Q: The target is Lipoprotein from Algoriphagus, and the binder is an antibody Fv with a heavy chain (HC) and a light chain (LC). Structures and outcomes alike are computed, not measured: likely, but unverified.
Target sequence (possibly one domain of the protein): MKSMLFLVCILSLISCLNERPCQNFELGETFEFSYQEQVTHCTEPISITFLELSQDSRCPENVTCVWQGLAQIKILVSVNGQEKPFDLSTYPPHQGIPSEIFYLGYKIALVDLKPYPNTTKKYRIEDYQAYLLIDKVEE
Starting binder, each chain numbered sequentially: VH: EVQLVESGGGLVQPGRSLKLSCLASGSDFAVYDMKWIRQAPGKGLEWVASIFPHVDLEYYADTVKGRFTISRDNARNTLYLQMTSLRSEDTALYYCAAQIVSYDDSYLAFWGPGTVVTVSS VL: EIVLTQSPTTMAASPGEKVTLNCLASSSVSYITWYQQKSGASPKLWIYGTSNLASGVPNRFSGSGSGTSYSLAISSMEAEDVATYYCLHAYGDRYATFGAGTKLELK

This is the structural model for those sequences.
């Protein structure tokens, strides 16, 4: 009885130490993911990759600007293995680029991009995180 | 508005290196996305490289990738283009340009007069 | 990536003629920028956001278009309009894609 219970605990610990292939985000909740990271939903057939930082003209937090600026990214959306790139902007409709897109039953919105610009700093692209909100669209 | 002046052009032999500079004045240089644009004699405008104002991210045209390096020093209000392994095809007038972004558009609003690079044997 | 095709390559017009220069994008874009370049000078911003005249541009110039097809028009050609005109699409901070230019000459 004691050795069976010990074996079960060891197997449970091994299972807990292994990374799951999904758990990277929840529908209906804002989530973050890093530059060139792919995130895959556990039960929905959707994956998102942060492909590119295309523009970041947001007014640096430590100065005053005459314009608001924006961030623009490119994402790759995969639904049931069907892939398509999309451009998203934090201030639509810049160059006709929206803050949200619709693809194969999903709405995907760009909520934020961090870090925010600061003229006293130079960031590494690897430190950038996009904040998305994904909803399933039923019509 | 920002004013731009390029320098460092000249006559060089193929395979040699040259570093261009672009000095900005009149506005806070650190907020601008900057590009190098070149124009070969009798030809059109060609984008060469882009650099973000605050992130370690640069983009290059395929024709110069691996040979040219764009960089900036925001404290000195200066943009650079380090050119190596120069070829006769790189002969051009090189412009630096500053990008304006608005709600609905993005475009190269401010240009320098350019600096001439001649690559000849 | 977006390719811009300008037509015609060259055009001649007499004073007073209407001129239309075309810019065709390989896929849909929202805005096109136009530059005027005179011989021996750097390019000047001419039209931005497809239809907005830059400061100092005469009202005889106009820009129009949507989707893939854009144009710059001059209602009445003047000698000072002799130049090469370039269209541009800037894709964020990554690219700037230019058309090959249209050389406008006086007939």
């Amino acid at each position: 009885m004691k050795s069976m219970l010990f074996l079960v605990c060891i197997l449970s610990l091994i299972s807990c130490l292994n990374e799951r292939p999904c758990q990277n985000f929840e529908l209906g909740e804002t989530f973050e993911f890093s530059y060139q990271e792919q995130v895959t939903h556990c039960t929905e057939p959707i994956s998102i990759t942060f492909l590119e930082l295309s523009q970041d003209s947001r007014c640096p937090e430590n100065v005053t600007c005459v314009w608001q600026g924006l961030a623009q990214i490119k994402i790759l959306v995969s639904v049931n293995g069907q892939e398509k790139p999309f451009d998203l902007s934090t201030y639509p409709p810049h160059q006709g680029i929206p803050s949200e897109i619709f693809y194969l039953g999903y709405k995907i919105a760009l909520v934020d991009l961090k870090p925010y610009p600061n003229t006293t700093k130079k960031y590494r692209i690897e430190d950038y995180q996009a904040y998305l909100l994904i909803d399933k669209v039923e019509e | 508005e920002v004013q731009l002046v390029e320098s460092g052009g000249g006559l060089v032999q193929p395979g040699r290196s040259l570093k261009l500079s672009c000095l900005a004045s009149g506005s806070d240089f650190a907020v601008y996305d900057m590009k190098w644009i070149r124009q070969a004699p009798g030809k059109g405008l060609e984008w060469v490289a882009s650099i973000f104002p605050h992130v370690d991210l640069e983009y290059y045209a395929d024709t110069v990738k691996g040979r040219f390096t764009i960089s900036r020093d925001n404290a000195r209000n200066t943009l650079y283009l380090q050119m190596t392994s120069l070829r006769s095809e790189d002969t051009a007038l090189y412009y630096c340009a500053a990008q304006i972004v608005s709600y609905d558009d993005s475009y190269l609003a401010f240009w320098g007069p350019g600096t001439v690079v001649t690559v000849s044997s | 990536e977006i390719v811009l095709t300008q037509s015609p390559t060259t055009m001649a017009a007499s004073p007073g003629e209407k001129v239309t220069l075309n810019c065709l994008a390989s896929s849909s874009v929202s805005y096109i920028t136009w530059y005027q370049q005179k011989s021996g000078a750097s390019p000047k911003l001419w039209i931005y956001g497809t239809s907005n005249l830059a400061s100092g541009v005469p009202n005889r110039f106009s820009g129009s278009g949507s989707g893939t097809s854009y144009s710059l028009a001059i209602s009445s050609m003047e000698a000072e309009d002799v130049a090469t005109y370039y269209c541009l699409h800037a894709y964020g901070d990554r690219y700037a894609t230019f058309g090959a230019g249209t050389k406008l000459e006086l007939k």
Should I expect HC F52V in CDR-H2 with LC Y31K in CDR-L1 to leave binding to the target intact, or change it?

A: Change it, for the worse, by prediction. HC Phe52 packs against target Leu53, Ser54, Gln55 and Asp56, while Val52 holds no steady contact. LC Tyr31 rests on target Gln95, and Lys31 loses that too. Both replacements give up an aromatic ring, which may be the cost, but the mutations can't be separated. The working design is still the start.

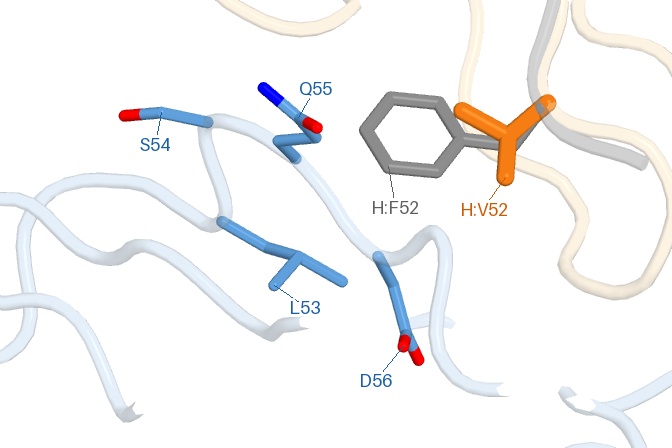
HC F52V near target Leu53, Ser54, Gln55 and Asp56, with the old side chain gray, the new one orange and target residues blue. Each close-up shows one of several predicted models, with close polar atoms joined by dashes; some don't hold up in repeat predictions, and the text doesn't count them.

Q: What's the likely effect of LC Y91L plus LC D93E, both in CDR-L3?

A: Likely no real change, so neither is carried forward. LC Tyr91 packs on target Ser54 and hydrogen-bonds Asp87; Leu91 does neither. LC Asp93 shares a backbone-to-backbone hydrogen bond with Ser54, packs on Gln55 and reaches the backbone of Asp56 with its side chain, whereas Glu93 only grazes Ser54 and Gln55. With so much contact gone, the contacts don't explain the even result.

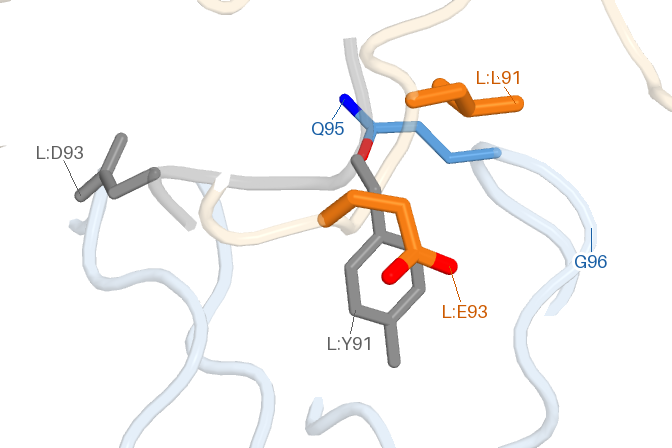
LC Y91L and D93E, with the old binder laid onto the new pose, near target Gln95 and Gly96.

Q: Give a verdict on HC F52L in CDR-H2 with HC S106N in CDR-H3: tighter, looser, or same binding?

A: About the same, in the model, and the start remains the working design. Leu52, like Val52, loses Phe52's steady packing. Asn106, however, hydrogen-bonds target Gln55 and Gln95, which Ser106 only brushes. Those new polar contacts may offset the lost packing, though the pairing leaves that unproven.

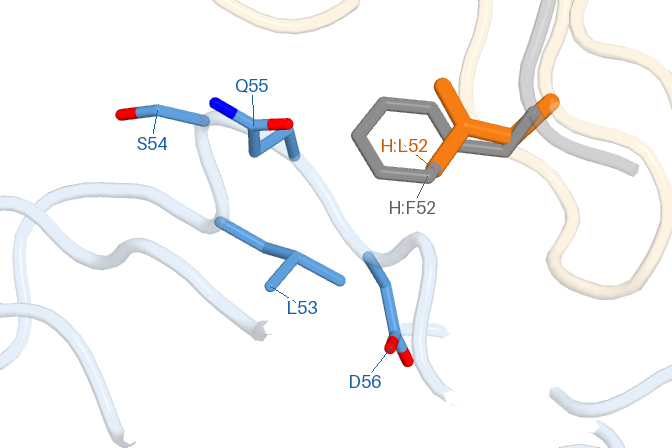
HC F52L near target Leu53, Ser54, Gln55 and Asp56.

Q: Should I expect HC V55A and HC D56E, neighbors in CDR-H2, to leave binding intact, or change it?

A: Change it, much for the worse, as predicted. HC Val55 packs on target Ile125 and Tyr128; HC Asp56 pairs backbone-to-backbone with Tyr123 and packs on Arg124. With both mutated, the model no longer settles on a reliable docked arrangement, so there are no new contacts to read. Alanine offers less hydrophobic surface than valine, a possible factor, but Glu56 could matter as much. Both are dropped.

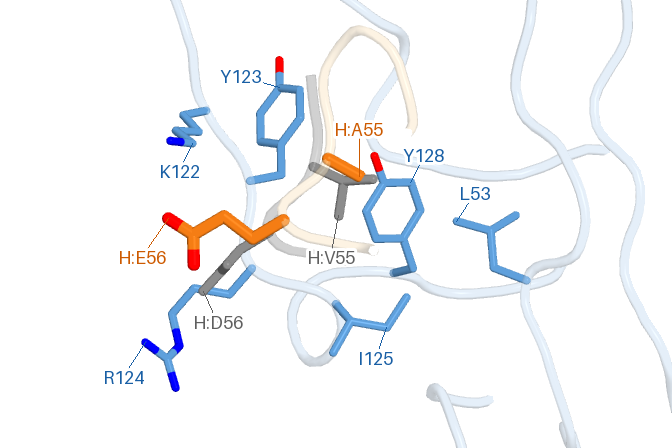
HC V55A and D56E near target Leu53, Lys122, Tyr123, Arg124, Ile125 and Tyr128.

Q: What's the likely effect of HC S102T in CDR-H3 with LC D93L in CDR-L3?

A: Likely a gain in binding, and both mutations enter the working design. The contacts don't show why. Ser102's backbone hydrogen bond to target His94 disappears, and Thr102 only touches Trp67 lightly. Leu93 keeps the backbone pairing with Ser54 but loses Asp93's packing on Gln55 and its hydrogen bond to the backbone of Asp56. One addition is LC Tyr91 packing on target Ile97.

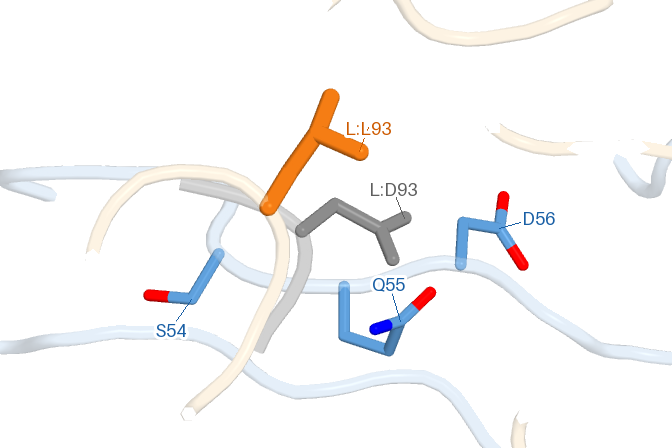
LC D93L near target Ser54, Gln55 and Asp56.

Q: On that new working design, give a verdict on HC D56K in CDR-H2 with LC Y95W in CDR-L3: tighter, looser, or same binding?

A: Much looser, by prediction; the working design stands. HC Asp56 now also hydrogen-bonds the backbone of target Ile125, besides its contacts with Tyr123 and Arg124. LC Tyr95 merely brushes Glu52 and Lys74. After the change, the docked arrangement is again unreliable. Lysine puts positive charge near Arg124, which may hurt, although target Glu126 is also close and Trp95 may contribute.

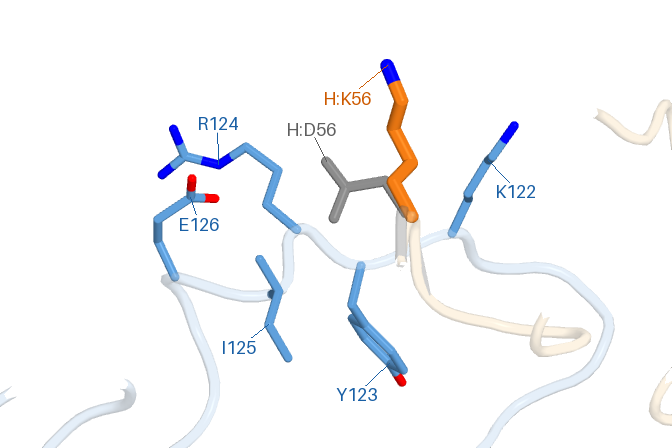
HC D56K near target Lys122, Tyr123, Arg124, Ile125 and Glu126.

Q: Should I expect HC D56Q with HC Y59H, both in CDR-H2, to leave binding intact, or change it?

A: Change it, for the worse, the model suggests, so neither is kept. Gln56 retains the backbone pairing with target Tyr123 but loses the packing on Arg124 and the hydrogen bond to Ile125's backbone. HC Tyr59 packs on and hydrogen-bonds Glu52, and also bonds the backbone of Leu53; His59 just skims Glu52. Gln56 lacks aspartate's negative charge, which may weaken its fit beside Arg124, but His59's losses are tangled up with it.

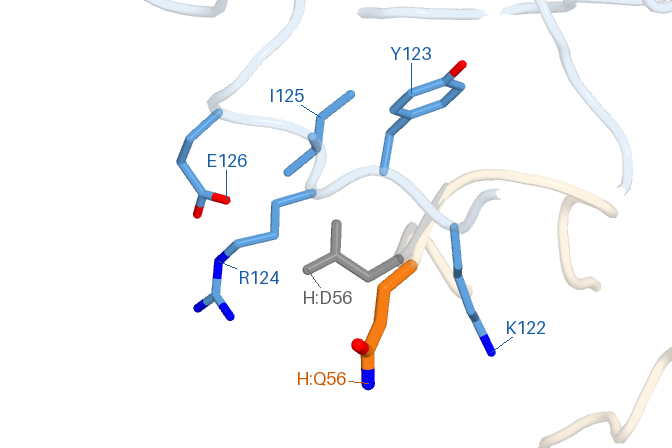
HC D56Q near target Lys122, Tyr123, Arg124, Ile125 and Glu126.

Q: What's the likely effect of HC D33E in CDR-H1 with HC V55P in CDR-H2?

A: Likely a large loss in binding, and the working design is unchanged. HC Asp33 has only light contact with target Gln55 and Asp56, while Val55 packs on Ile125 and Tyr128. The mutant has no dependable docked arrangement, so the contacts can't assign blame. Val55 has more packing to lose, which makes it the likelier culprit, but that is an inference.

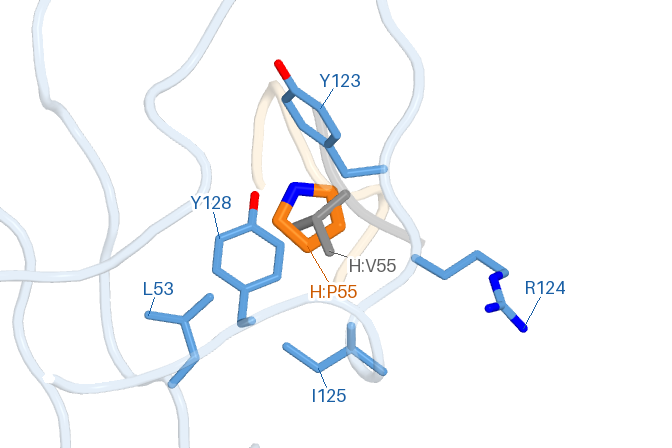
HC V55P near target Leu53, Tyr123, Arg124, Ile125 and Tyr128.

Q: Give a verdict on HC Y59A in CDR-H2 with LC G92R in CDR-L3: tighter, looser, or same binding?

A: Much looser, as predicted, and both are discarded. Ala59 has no steady contact, so Tyr59's packing and hydrogen bonding at target Glu52 and Leu53 vanish. LC Gly92 only brushes Ser54 and Gln55; Arg92 forms a salt bridge with Glu52 but sits near the like-charged Lys74. Alanine is too small and nonpolar to replace tyrosine's contacts, and the new salt bridge evidently doesn't compensate.

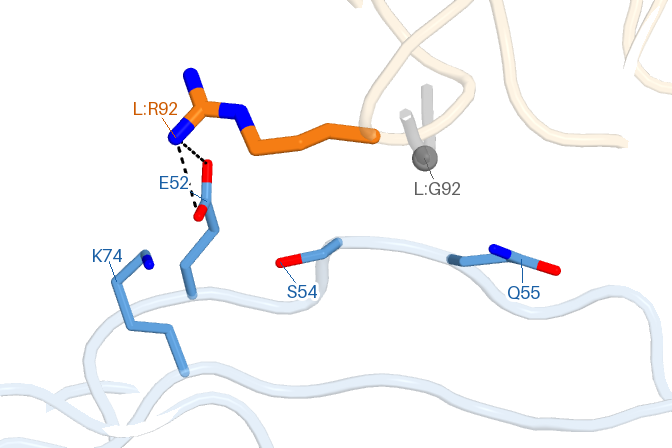
LC G92R near target Glu52, Ser54, Gln55 and Lys74.

Q: Should I expect HC D28I in CDR-H1 with LC L93D, which restores the original CDR-L3 residue, to leave binding intact, or change it?

A: Change it, for the better, by prediction; both join the working design. HC Asp28 has no steady contact, and Ile28 lightly touches target Val63. Asp93 keeps the backbone pairing with Ser54 and regains packing on Gln55 and the hydrogen bond to Asp56's backbone. In CDR-H3, Tyr103 and Asp104 gain backbone pairings with target His94 and Gln95. The added polar contacts may help, but the two mutations' shares are unknown.

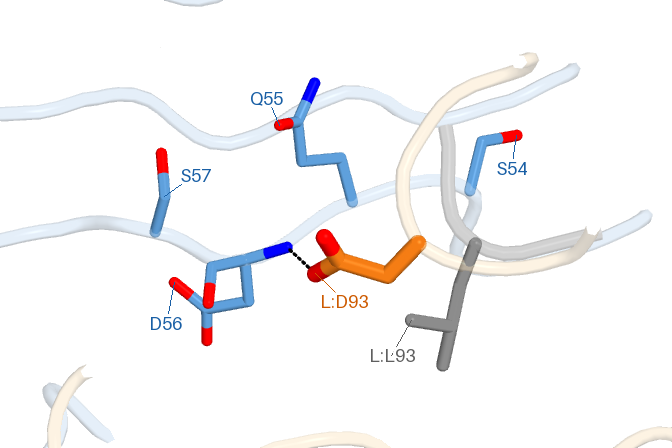
LC L93D near target Ser54, Gln55, Asp56 and Ser57.

Q: What's the likely effect of HC H54Y in CDR-H2 with HC S106R in CDR-H3?

A: Likely a loss in binding, so the working design stays. Tyr54 keeps His54's contacts with target Pro117 and Tyr123 and adds Pro60. Ser106 hydrogen-bonds Gln55 and His94; Arg106 bonds Gln55 and Gln72 instead. Meanwhile, CDR-H3 loses its backbone hydrogen bonds from Thr102 and Tyr103 to His94, and from Asp104 to Gln95. Arginine's bulk may disturb that loop, though Tyr54 isn't cleared.

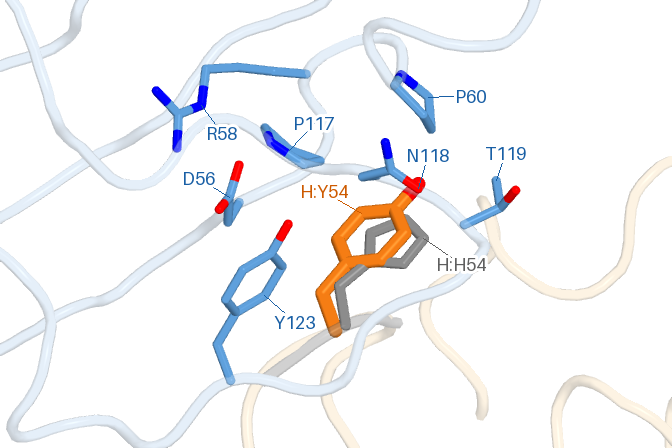
HC H54Y near target Asp56, Arg58, Pro60, Pro117, Asn118, Thr119 and Tyr123.

Q: Give a verdict on HC F52Y in CDR-H2 with LC D93N in CDR-L3: tighter, looser, or same binding?

A: Much looser, in the model, and neither is retained. Tyr52 hydrogen-bonds the backbones of target Leu53 and Ser54 but packs only on Leu53, no longer on Ser54 and Gln55. Asn93 keeps its Gln55 and Asp56 contacts yet loses the backbone pairing with Ser54. The same CDR-H3 backbone bonds to His94 and Gln95 go as well. Tyrosine's added polarity may suit this packing spot less than phenylalanine, but Asn93 confounds the case.

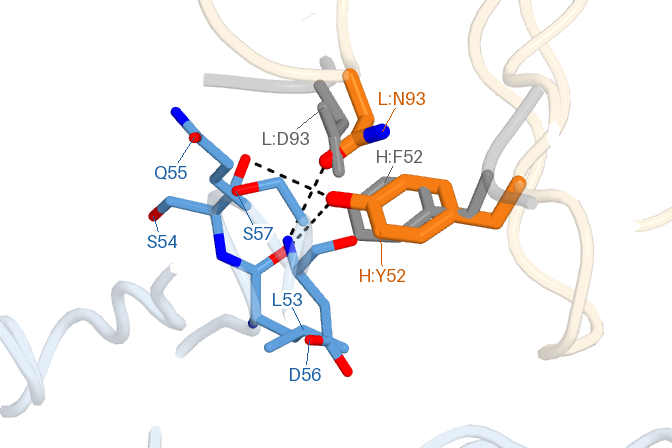
HC F52Y and LC D93N near target Leu53, Ser54, Gln55, Asp56 and Ser57.

Q: Should I expect HC D33A in CDR-H1 with HC D104E in CDR-H3 to leave binding intact, or change it?

A: Change it, for the better, by prediction, and both are carried forward. Neither Asp33 nor Ala33 makes steady contact in this context, and Glu104 preserves Asp104's backbone pairing with target Gln95. HC Val55 gains packing on Tyr123, while Asp105 loses a backbone hydrogen bond to His94. These small shifts don't really explain the gain.

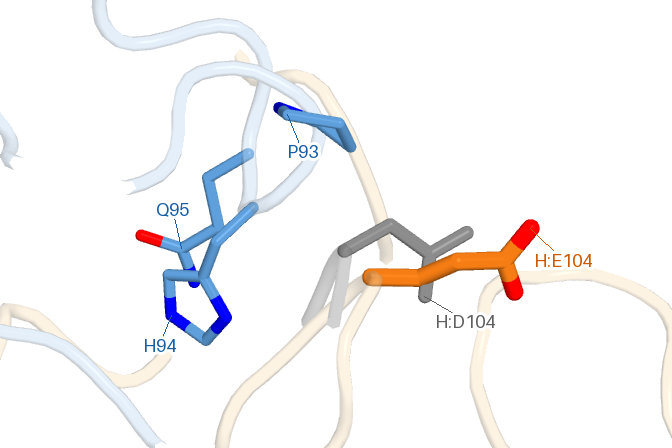
HC D104E near target Pro93, His94 and Gln95.

Q: What's the likely effect of HC T102V in CDR-H3 with LC Y91R in CDR-L3?

A: Likely a loss in binding, so both are rejected. Val102 loses Thr102's backbone hydrogen bond to target His94. LC Tyr91 hydrogen-bonds Glu52, Ser54, Lys74 and Asp87 and packs on the first two; Arg91 only brushes Ser54. Glu104 gains contacts with Gln95 and Gly96, apparently too little to compensate. Arginine's positive charge near Lys74 may be unhelpful, despite the acids nearby.

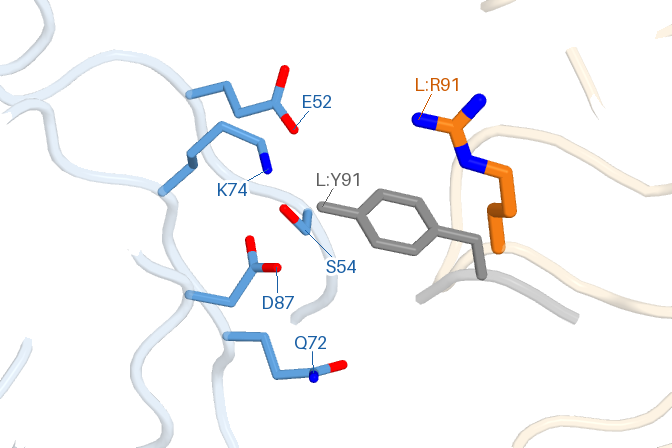
LC Y91R near target Glu52, Ser54, Gln72, Lys74 and Asp87.

Q: That is the last round. Which design comes out best?

A: The one carrying HC D28I, D33A, S102T and D104E, with the light chain back to its starting sequence. It is predicted to bind far better than the start.
Final binder: VH: EVQLVESGGGLVQPGRSLKLSCLASGSIFAVYAMKWIRQAPGKGLEWVASIFPHVDLEYYADTVKGRFTISRDNARNTLYLQMTSLRSEDTALYYCAAQIVTYEDSYLAFWGPGTVVTVSS VL: EIVLTQSPTTMAASPGEKVTLNCLASSSVSYITWYQQKSGASPKLWIYGTSNLASGVPNRFSGSGSGTSYSLAISSMEAEDVATYYCLHAYGDRYATFGAGTKLELK

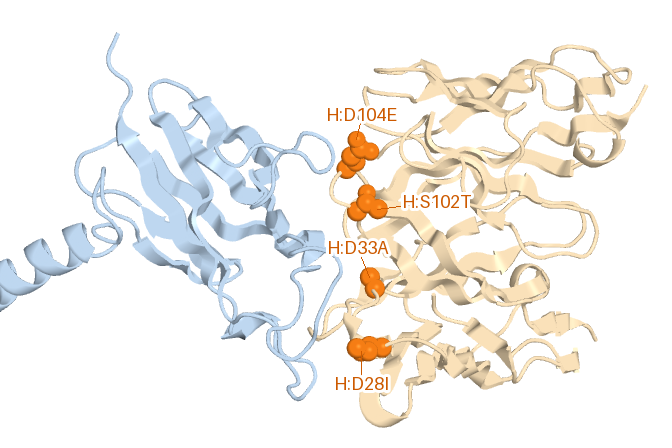
The whole final complex, target pale blue and binder pale orange, with side chains that differ from the start as orange spheres.

Q: So what does this target want from a binder?

A: The predictions favor a CDR-H2 that keeps Phe52 for packing along target Leu53 to Gln55, Val55 against Tyr123, Ile125 and Tyr128, Asp56 beside Tyr123 and Arg124, and Tyr59 at Glu52 and Leu53. No replacement tried at these positions comes out ahead, though each was tested with a partner, and F52L with S106N breaks even.

In CDR-H3, they favor backbone hydrogen bonds to target His94 and Gln95, with Thr102 and Glu104 present in the best design. In CDR-L3, Tyr91 suits the polar, charged patch around Glu52, Lys74 and Asp87, and Asp93 suits Ser54 to Asp56. Position 93 is tolerant, however: leucine was part of one gain, and aspartate's return part of another. In CDR-H1, Ile28 and Ala33 accompany gains, so the original acids there seem dispensable.

What to avoid, with the same caution about paired mutations: shrinking Val55 or replacing it with proline, changing Asp56 even to glutamate, trimming Tyr59, and placing arginine at HC 106 or LC 91 or 92.